Target, an N-acetyltransferase domain-containing protein: MTAIEILEIHDIQNNQHHLSDLLQNTVDGGASIGFLSPITNNEILDYWNEVNNELANGTRKLWVAIQNGNIVGSIQLSMVNKKNGLHRANVEKLMVASSARKQGIATLLINNLESFAKTNKLSLLVLDTREGDISEKLYKKMGFIRVGVIPNFVVSSNGNYDGTVMYYKNIH

Starting design, a 77-residue minibinder: MFREEFRNARGRRVRITSEEEEDAIIFYVELYPPDADDDDAPPEERREYLVRPDDGEDLDDVAAEFFREIIEKLRRE

The predicted pose of the binder on its target:
Amino acid sequence: MTAIEILEIHDIQNNQHHLSDLLQNTVDGGASIGFLSPITNNEILDYWNEVNNELANGTRKLWVAIQNGNIVGSIQLSMVNKKNGLHRANVEKLMVASSARKQGIATLLINNLESFAKTNKLSLLVLDTREGDISEKLYKKMGFIRVGVIPNFVVSSNGNYDGTVMYYKNIH
Amino acid sequence: MFREEFRNARGRRVRITSEEEEDAIIFYVELYPPDADDDDAPPEERREYLVRPDDGEDLDDVAAEFFREIIEKLRRE
């Protein structure tokens, strides 16, 4: 049998090499997650250390998908500190290893994150992704509503600019 | 349909439910704090497991095997 485990990570410590490999794979695959290729080992280390600080102070949640003892996917939720925004959070850094795609892992990660949001009274989820990215199909399928595009929002490694598209979902 | 509720070795209430998806079964595990006798209390931890049969295996058989294994593991936590 094949089993995929979805669980929350509270501390990067024992998972750092797996998470670093996932990030490297994702950036090398051309994902628009805030890094330019090539990503350096120092950039990867600095990123996960910053995530670890935010996990510790409660401003971020991290879930991973585990298959055969390896982290093959992850998703993050970034909390809002402002009093008028405590009901919403940002969905960030959805990643699935290239070797583990087409097994419904991204769907499982989103479903788990949405269940957390419902239980914790986070009634609005917001995200953005590069315009035209395959992830748009996934978010639409998962019931996210397209708001619109901000042109020239990100730069690619070749110097070209791309738009970002905003999505939201109400959690009842 | 797989469902179970028990207290683990540390006295925490554990609830397991399941959902069938096309070629898989998803197990939902909720762990509650030891003083959470109230059904309205939220769980403090959630885990999910997706189980699929390999070629030649039966979904119900592998799901039942996994269910037994995860109950044994969770009882000891």
């Amino acid at each position: 049998m094949t089993a995929i485990e979805i669980l929350e990570i509270h501390d990067i410590q024992n998972n750092q090499h797996h998470l670093s490999d996932l990030l490297q794979n994702t950036v090398d695959g051309g994902a628009s997650i805030g890094f330019l290729s090539p990503i350096t080992n120092n950039e990867i280390l600095d990123y996960w250390n910053e995530v670890n600080n935010e996990l510790a102070n409660g401003t971020r949640k991290l879930w991973v998908a585990i298959q055969n003892g390896n982290i093959v996917g992850s998703i993050q939720l970034s909390m809002v500190n402002k009093k008028n925004g405590l009901h919403r959070a940002n969905v960030e850094k959805l990643m699935v290893a290239s070797s583990a795609r087409k097994q419904g892992i991204a769907t499982l990660l989103i479903n788990n994150l949405e269940s957390f949001a419902k239980t914790n009274k986070l009634s609005l989820l917001v995200l953005d992704t590069r315009e035209g990215d395959i992830s748009e199909k996934l978010y639409k399928k998962m019931g996210f509503i397209r708001v619109g595009v901000i042109p020239n929002f990100v730069v690619s490694s070749n110097g070209n600019y791309d738009g970002t598209v905003m999505y939201y979902k109400n959690i009842h | 349909m797989f469902r179970e509720e028990f207290r683990n070795a540390r006295g925490r209430r554990v609830r397991i439910t399941s959902e069938e998806e096309e070629d898989a079964i998803i197990f939902y595990v909720e762990l509650y704090p030891p003083d959470a006798d109230d059904d309205d209390a939220p769980p403090e931890e959630r885990r999910e497991y997706l189980v699929r049969p390999d070629d030649g295996e039966d979904l119900d058989d592998v799901a039942a095997e996994f269910f037994r294994e995860i109950i044994e593991k969770l009882r000891r936590e």

The site comprised the target's N-terminal strand and a neighboring helix. In the starting model, binder strand 4 paired with that strand through backbone hydrogen bonds from Glu48, Leu50 and Arg52 to target Ile6, Ile4 and Thr2, respectively. The binder's next loop and helix 1 gathered around target Met1.

All structures were generated by modelling, and effects on binding were predicted from them, not measured. Each mutant was made from, and compared with, the baseline, meaning the best binder design up to that point.

## Mutant 1: p.Arg47Met

Binder Arg47, on strand 4, only grazed target Ile6. The calculation disfavored its replacement with methionine. The mutant could not be placed reliably on the target, and so slight an original contact did not explain the result.

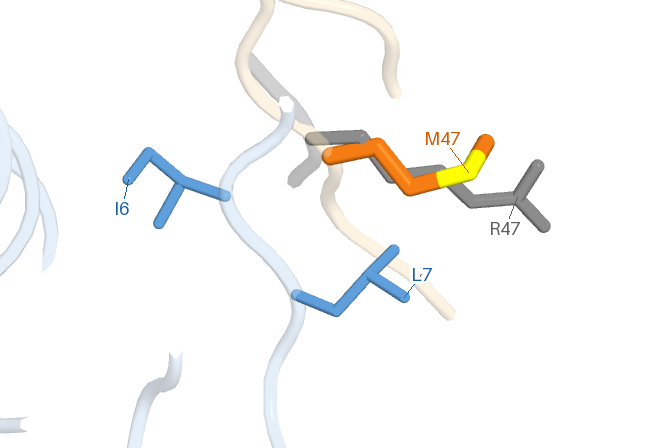
Position of p.Arg47Met near target Ile6 and Leu7, with the old side chain in gray, the new one in orange and target residues in blue. The close-ups each come from a single predicted structure, whose polar contacts are dashed; the description keeps to bonds found in a majority of the models.

## Mutant 2: p.Arg52Val

Valine replaced binder Arg52, which paired with target Thr2 and also hydrogen-bonded to the backbone of target Gln103. This substitution was disfavored, and no dependable complex emerged. Valine suits a strand, but its short, nonpolar side chain cannot supply the bond to Gln103, which may have mattered.

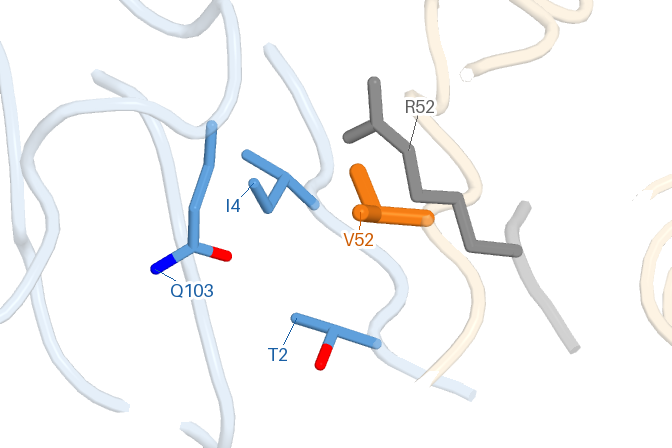
Close-up of p.Arg52Val with target Thr2, Ile4 and Gln103.

## Mutant 3: p.Phe66Asp

In binder helix 1, Phe66 rested against target Met1. Aspartate in its place was disfavored by the calculation. The binding geometry became uncertain, plausibly because a small, charged group makes a poor partner for a nonpolar methionine side chain.

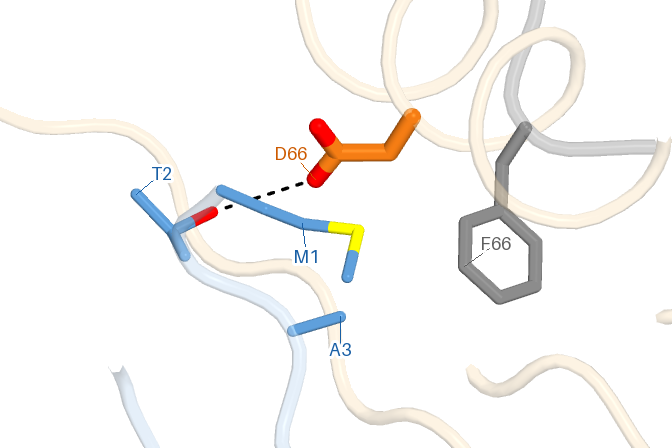
The p.Phe66Asp substitution beside target Met1, Thr2 and Ala3.

## Mutant 4: p.Tyr49Lys and p.Asp54Thr

Two binder residues changed together. Tyr49, on strand 4, lay against target Glu5 and hydrogen-bonded to it, while the loop residue Asp54 touched target Met1 and bonded to its backbone and to target Thr2. The calculation disfavored the lysine and threonine pair and gave no trustworthy arrangement. Any attraction between lysine and Glu5 apparently fell short of what was given up, though neither substitution could be blamed individually.

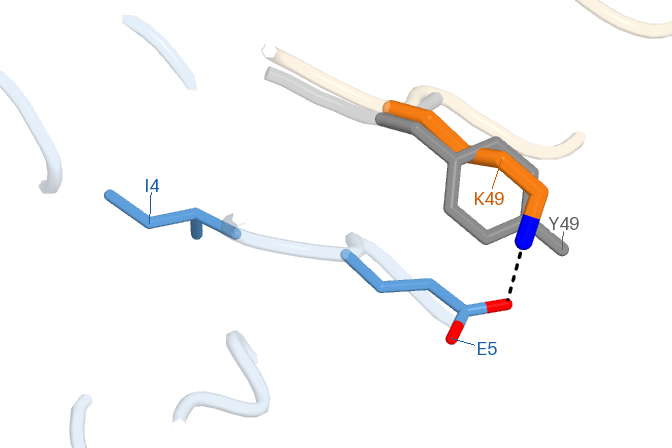
View of p.Tyr49Lys with target Ile4 and Glu5.

## Mutant 5: p.Pro53Ala

Alanine replaced Pro53, a binder loop residue in marginal contact with target Met1. The calculation was essentially indifferent, and the baseline was kept. The proline ring seemed to contribute little, although the mutant's placement was too uncertain to confirm this.

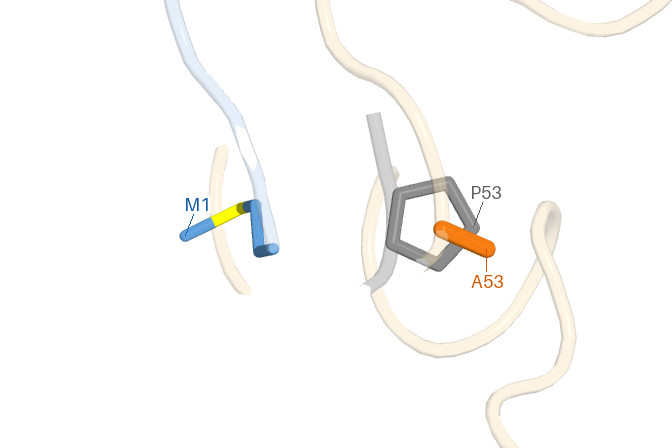
The p.Pro53Ala substitution near target Met1.

## Mutant 6: p.Glu57Pro

Further along the binder loop, Glu57 hydrogen-bonded to the backbone of target Met1. Proline here was disfavored. No reliable complex was available to inspect, but removing the polar side chain and restricting the loop's shape were both possible causes.

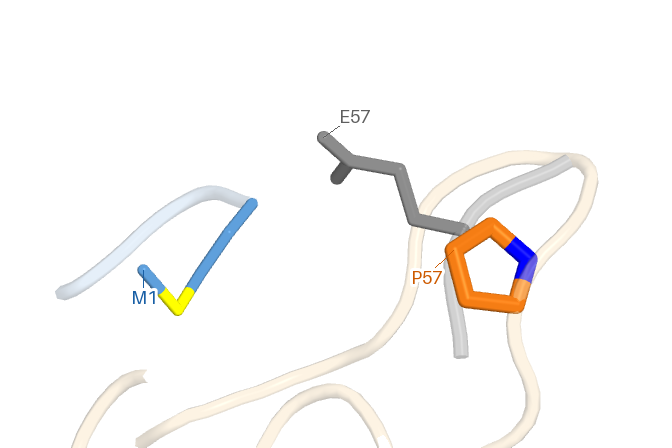
Close-up of p.Glu57Pro with target Met1.

## Mutant 7: p.Val51Lys

Binder Val51, on strand 4, brushed target Met1 and Thr2. Changing it to lysine was disfavored by the calculation and left the docking unresolved. Valine's branched side chain may have helped hold the strand in shape, since its light contacts offered little explanation.

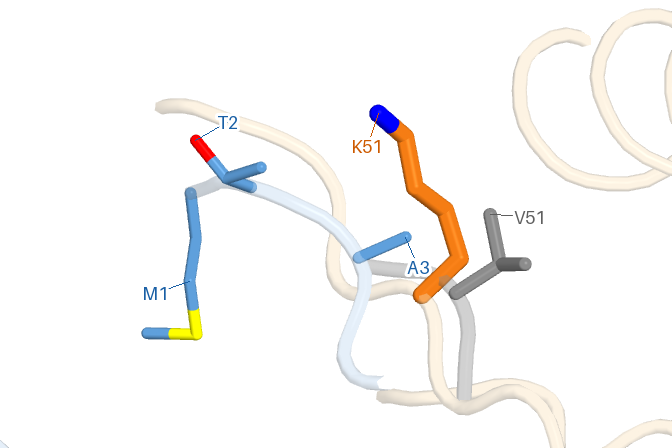
View of p.Val51Lys with target Met1, Thr2 and Ala3.

## Mutant 8: p.Glu48Ile and p.Leu50Gln

Both substitutions fell on strand-pairing residues of the binder. Glu48 lay against target Ile6 and Asn112, and Leu50 against target Ile4 and Leu108. The calculation favored the combination, which became the baseline.

Both backbone pairings survived. Ile48 met the same neighbors as the glutamate had, probably offering Ile6 a better nonpolar partner. Gln50 gave up packing with Ile4, kept Leu108 and added a hydrogen bond to the backbone of target Gln103. This mutant alone could not apportion the gain.

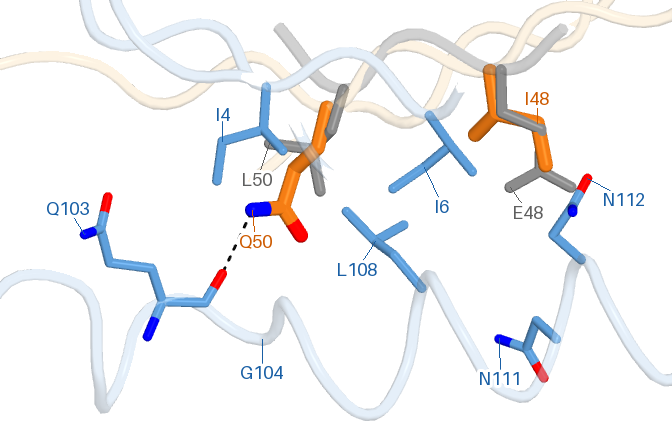
The p.Glu48Ile and p.Leu50Gln substitutions among target Ile4, Ile6, Gln103, Leu108 and Asn112.

## Mutant 9: p.Asp55Pro

Binder Asp55 sat in the loop with no lasting contact to the target. Proline was neither favored nor disfavored and was not carried forward. It made no steady contact either, consistent with a tolerant position outside the interface.

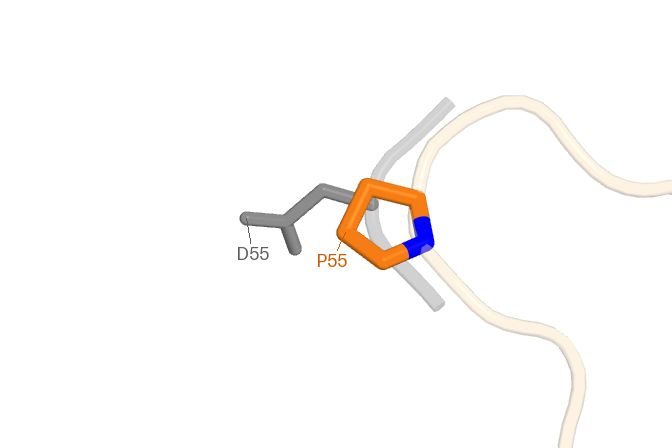
Close-up of p.Asp55Pro, with no target residue near enough to be drawn.

## Mutant 10: p.Glu21Leu

On binder strand 2, leucine replaced Glu21, which just reached target Thr107. The calculation rated the mutant about level with the baseline, which stayed in place. Leucine formed no persistent contact, so its nonpolar surface apparently went unused.

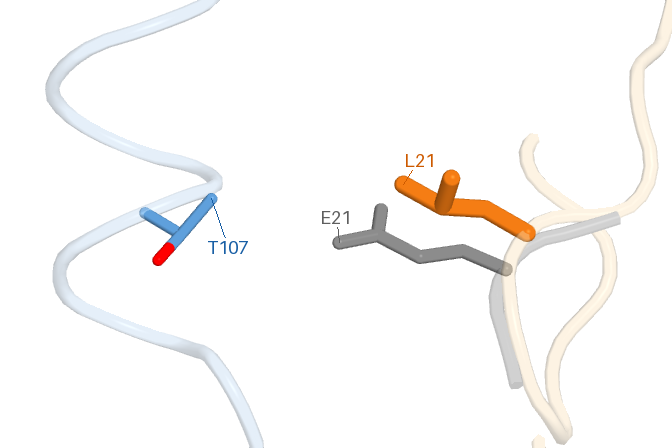
The p.Glu21Leu substitution near target Thr107.

## Mutant 11: p.Arg52Ile

Binder Arg52, still bonded to the backbones of target Thr2 and Gln103, was changed to isoleucine. The mutant was disfavored. Pairing with Thr2 held, but the Gln103 bond disappeared, and binder Ile26 lost its contact with target Leu108. As with valine, a branched nonpolar residue seemed a poor substitute for arginine's long polar reach.

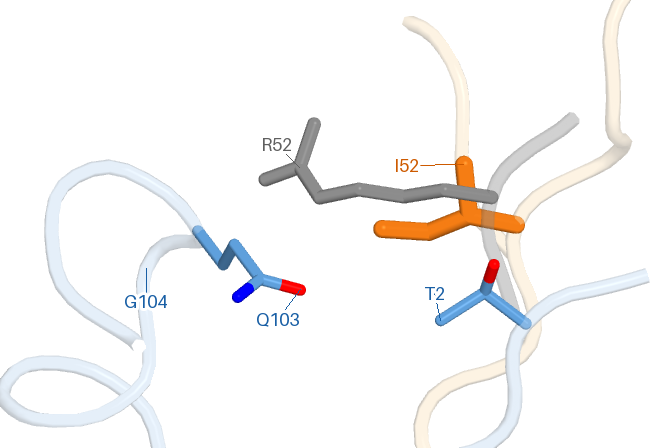
View of p.Arg52Ile with target Thr2, Gln103 and Gly104.

## Mutant 12: p.Gln50Ala

Binder Gln50 paired with target Ile4, touched Leu108 and bonded to the Gln103 backbone. Trimming it to alanine was disfavored by the calculation. The first two contacts remained and the Gln103 bond was lost, suggesting that glutamine's length and amide were useful in this baseline.

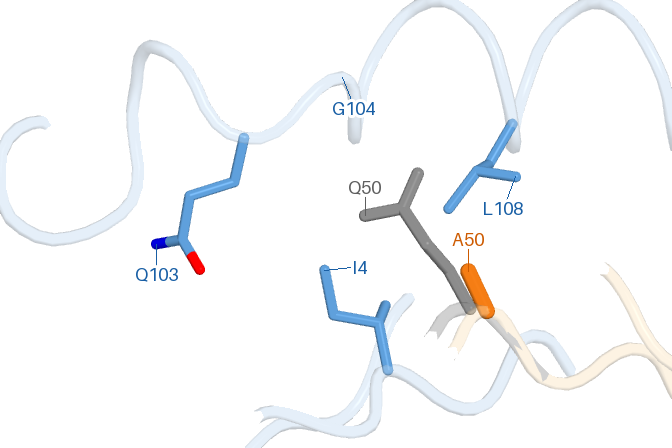
Close-up of p.Gln50Ala with target Ile4, Gln103, Gly104 and Leu108.

## Mutant 13: p.Ile48Lys

Lysine replaced binder Ile48, which paired with target Ile6 and nestled against both Ile6 and Asn112. The calculation strongly disfavored the substitution, and no credible binding mode was found. Together with the earlier move away from glutamate, this suggested that a charge of either sign fitted here less well than a nonpolar side chain.

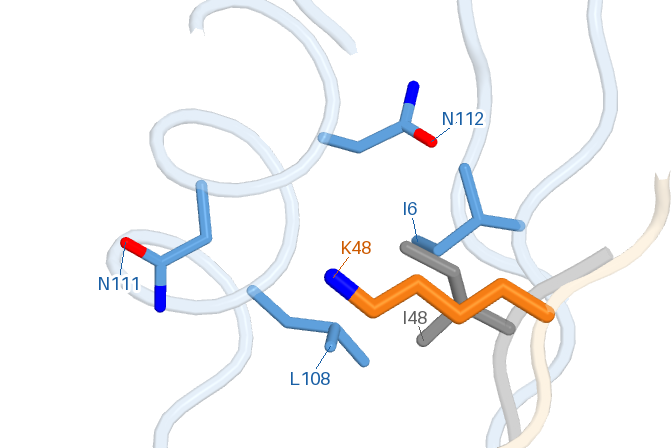
The p.Ile48Lys substitution among target Ile6, Leu108, Asn111 and Asn112.

## Mutant 14: p.Arg52Lys and p.Glu57Phe

This mutant altered binder Arg52, bonded to the backbones of target Thr2 and Gln103, and binder Glu57, bonded to that of target Met1. It was disfavored. Lys52 kept only the strand pairing, Phe57 found no stable contact, and binder Asp54 lost its bond to Thr2. The thinning of this polar network was the likely cause, though the two substitutions were not separated.

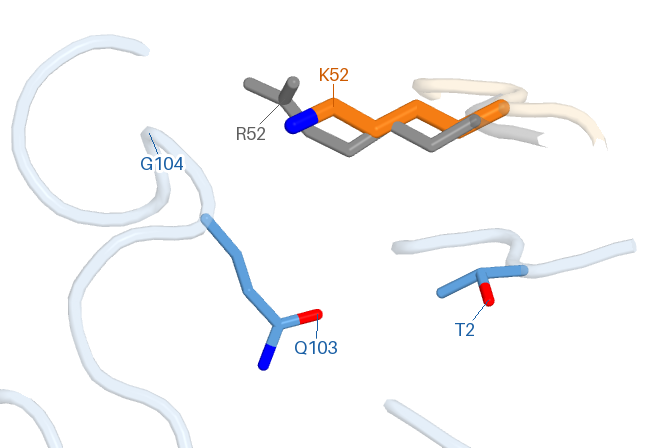
View of p.Arg52Lys with target Thr2, Gln103 and Gly104.

## Mutant 15: p.Gln50Leu and p.Asp54Pro

Binder Gln50, in contact with target Ile4, Gln103 and Leu108, reverted to leucine, while proline replaced binder Asp54, which held target Met1 and Thr2. The pair was strongly disfavored and could not be docked with confidence. Neither new side chain can form hydrogen bonds, and proline may also have distorted the loop. Their separate effects remained unknown.

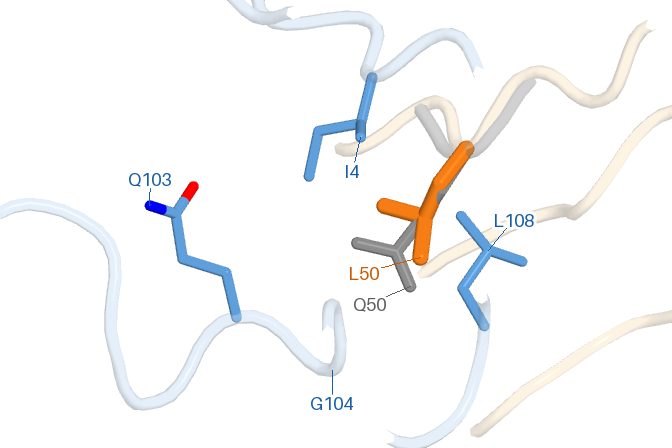
Close-up of p.Gln50Leu with target Ile4, Gln103, Gly104 and Leu108.

## Mutant 16: p.Phe66Tyr

Tyrosine added a hydroxyl to binder Phe66, the helix residue lying against target Met1. The calculation strongly favored this mutant, making it the baseline. Tyr66 retained Met1 and also packed against target Ala3. Unlike aspartate, it preserved the aromatic ring, and its extra reach probably improved the fit, although one added contact only partly explained so large a gain.

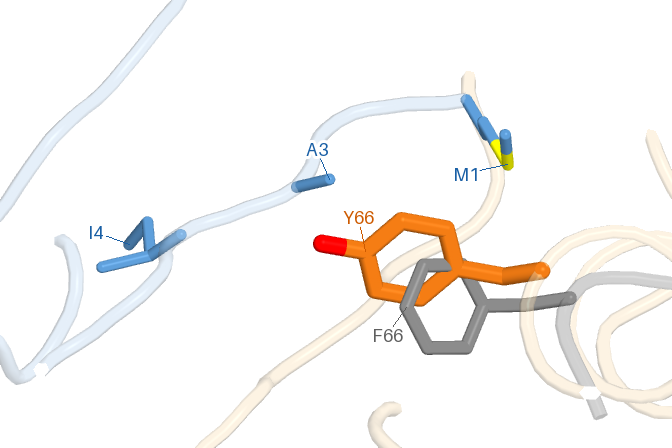
The p.Phe66Tyr substitution beside target Met1, Ala3 and Ile4.

## Mutant 17: p.Arg46His

In the baseline, Arg46 on binder strand 4 touched Ser115 and hydrogen-bonded to Thr119 on the target helix. Histidine was favored in its place and was carried forward.

His46 packed against target Ser115, Phe116 and Thr119, bonded to Thr119 and the Ser115 backbone, and used its own backbone to bond to target Asn112. Binder Pro43 gained contact with Thr119, and binder Ile48 with target Asn111, while binder Gln50 lost its bond to target Gln103. The compact ring probably let this end of the strand sit more snugly against the helix.

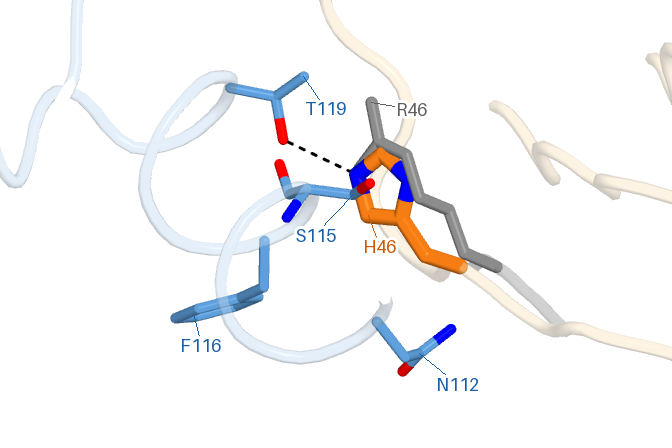
View of p.Arg46His with target Asn112, Ser115, Phe116 and Thr119.

## Mutant 18: p.Glu45Asp

Binder Glu45, on strand 4, made glancing contact with target Glu8. Shortening it to aspartate left the calculated result about the same, and the baseline was retained. Asp45 lay close to the like-charged Glu8, while binder Gln50 regained its bond to target Gln103. These effects may have offset each other, or both may have been small.

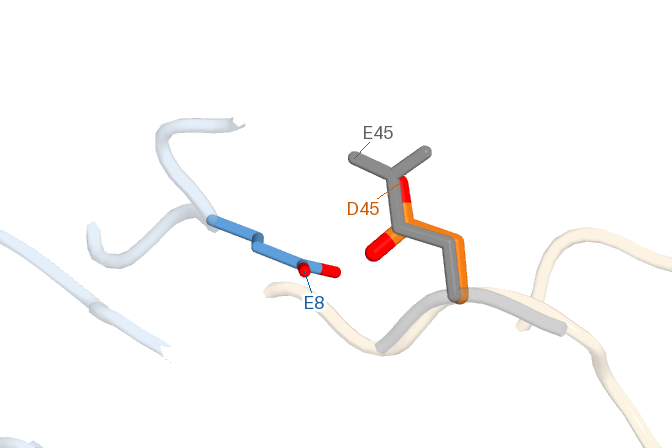
Close-up of p.Glu45Asp with target Glu8.

## The resulting design

The best design overall had this sequence: MFREEFRNARGRRVRITSEEEEDAIIFYVELYPPDADDDDAPPEEHRIYQVRPDDGEDLDDVAAEYFREIIEKLRRE

It carried p.Arg46His, p.Glu48Ile, p.Leu50Gln and p.Phe66Tyr. The calculation strongly favored it over the start, and its interface was predicted with confidence.

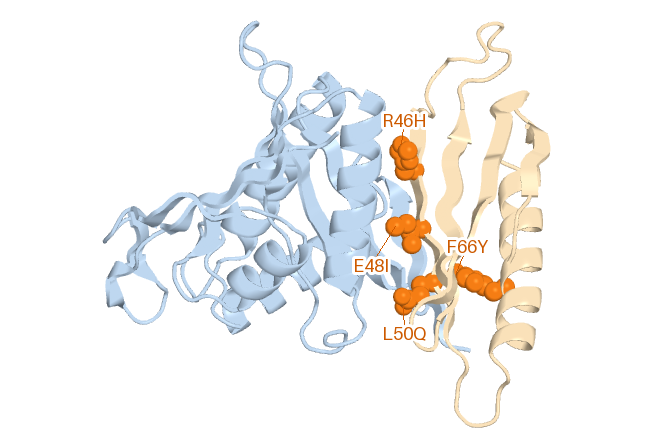
The whole final complex, with the target in pale blue, the binder in pale orange and side chains that differ from the start as orange spheres.

The predictions favored a binder strand paired with target Ile6, Ile4 and Thr2 through positions 48, 50 and 52. The preferred side chains were nonpolar isoleucine at 48, polar glutamine at 50 and arginine at 52. Neither of the last two bonded to target Gln103 in the final model, so those bonds appeared dispensable there. Rings were favored on either side, with histidine at 46 against the target helix and tyrosine at 66 over target Met1 and Ala3. Binder Asp54 and Glu57 supplied hydrogen bonds at the target's N-terminus, while binder Tyr49 and Lys73 met target Glu5 with a hydrogen bond and a salt bridge, respectively.

Substitutions at binder positions 21, 45, 53 and 55 made little predicted difference. The calculation argued against lysine at 51 and especially at 48, aspartate at 66, methionine at 47, alanine at 50, branched nonpolar residues at 52, and mutants that gave up the acidic side chains at 54 or 57.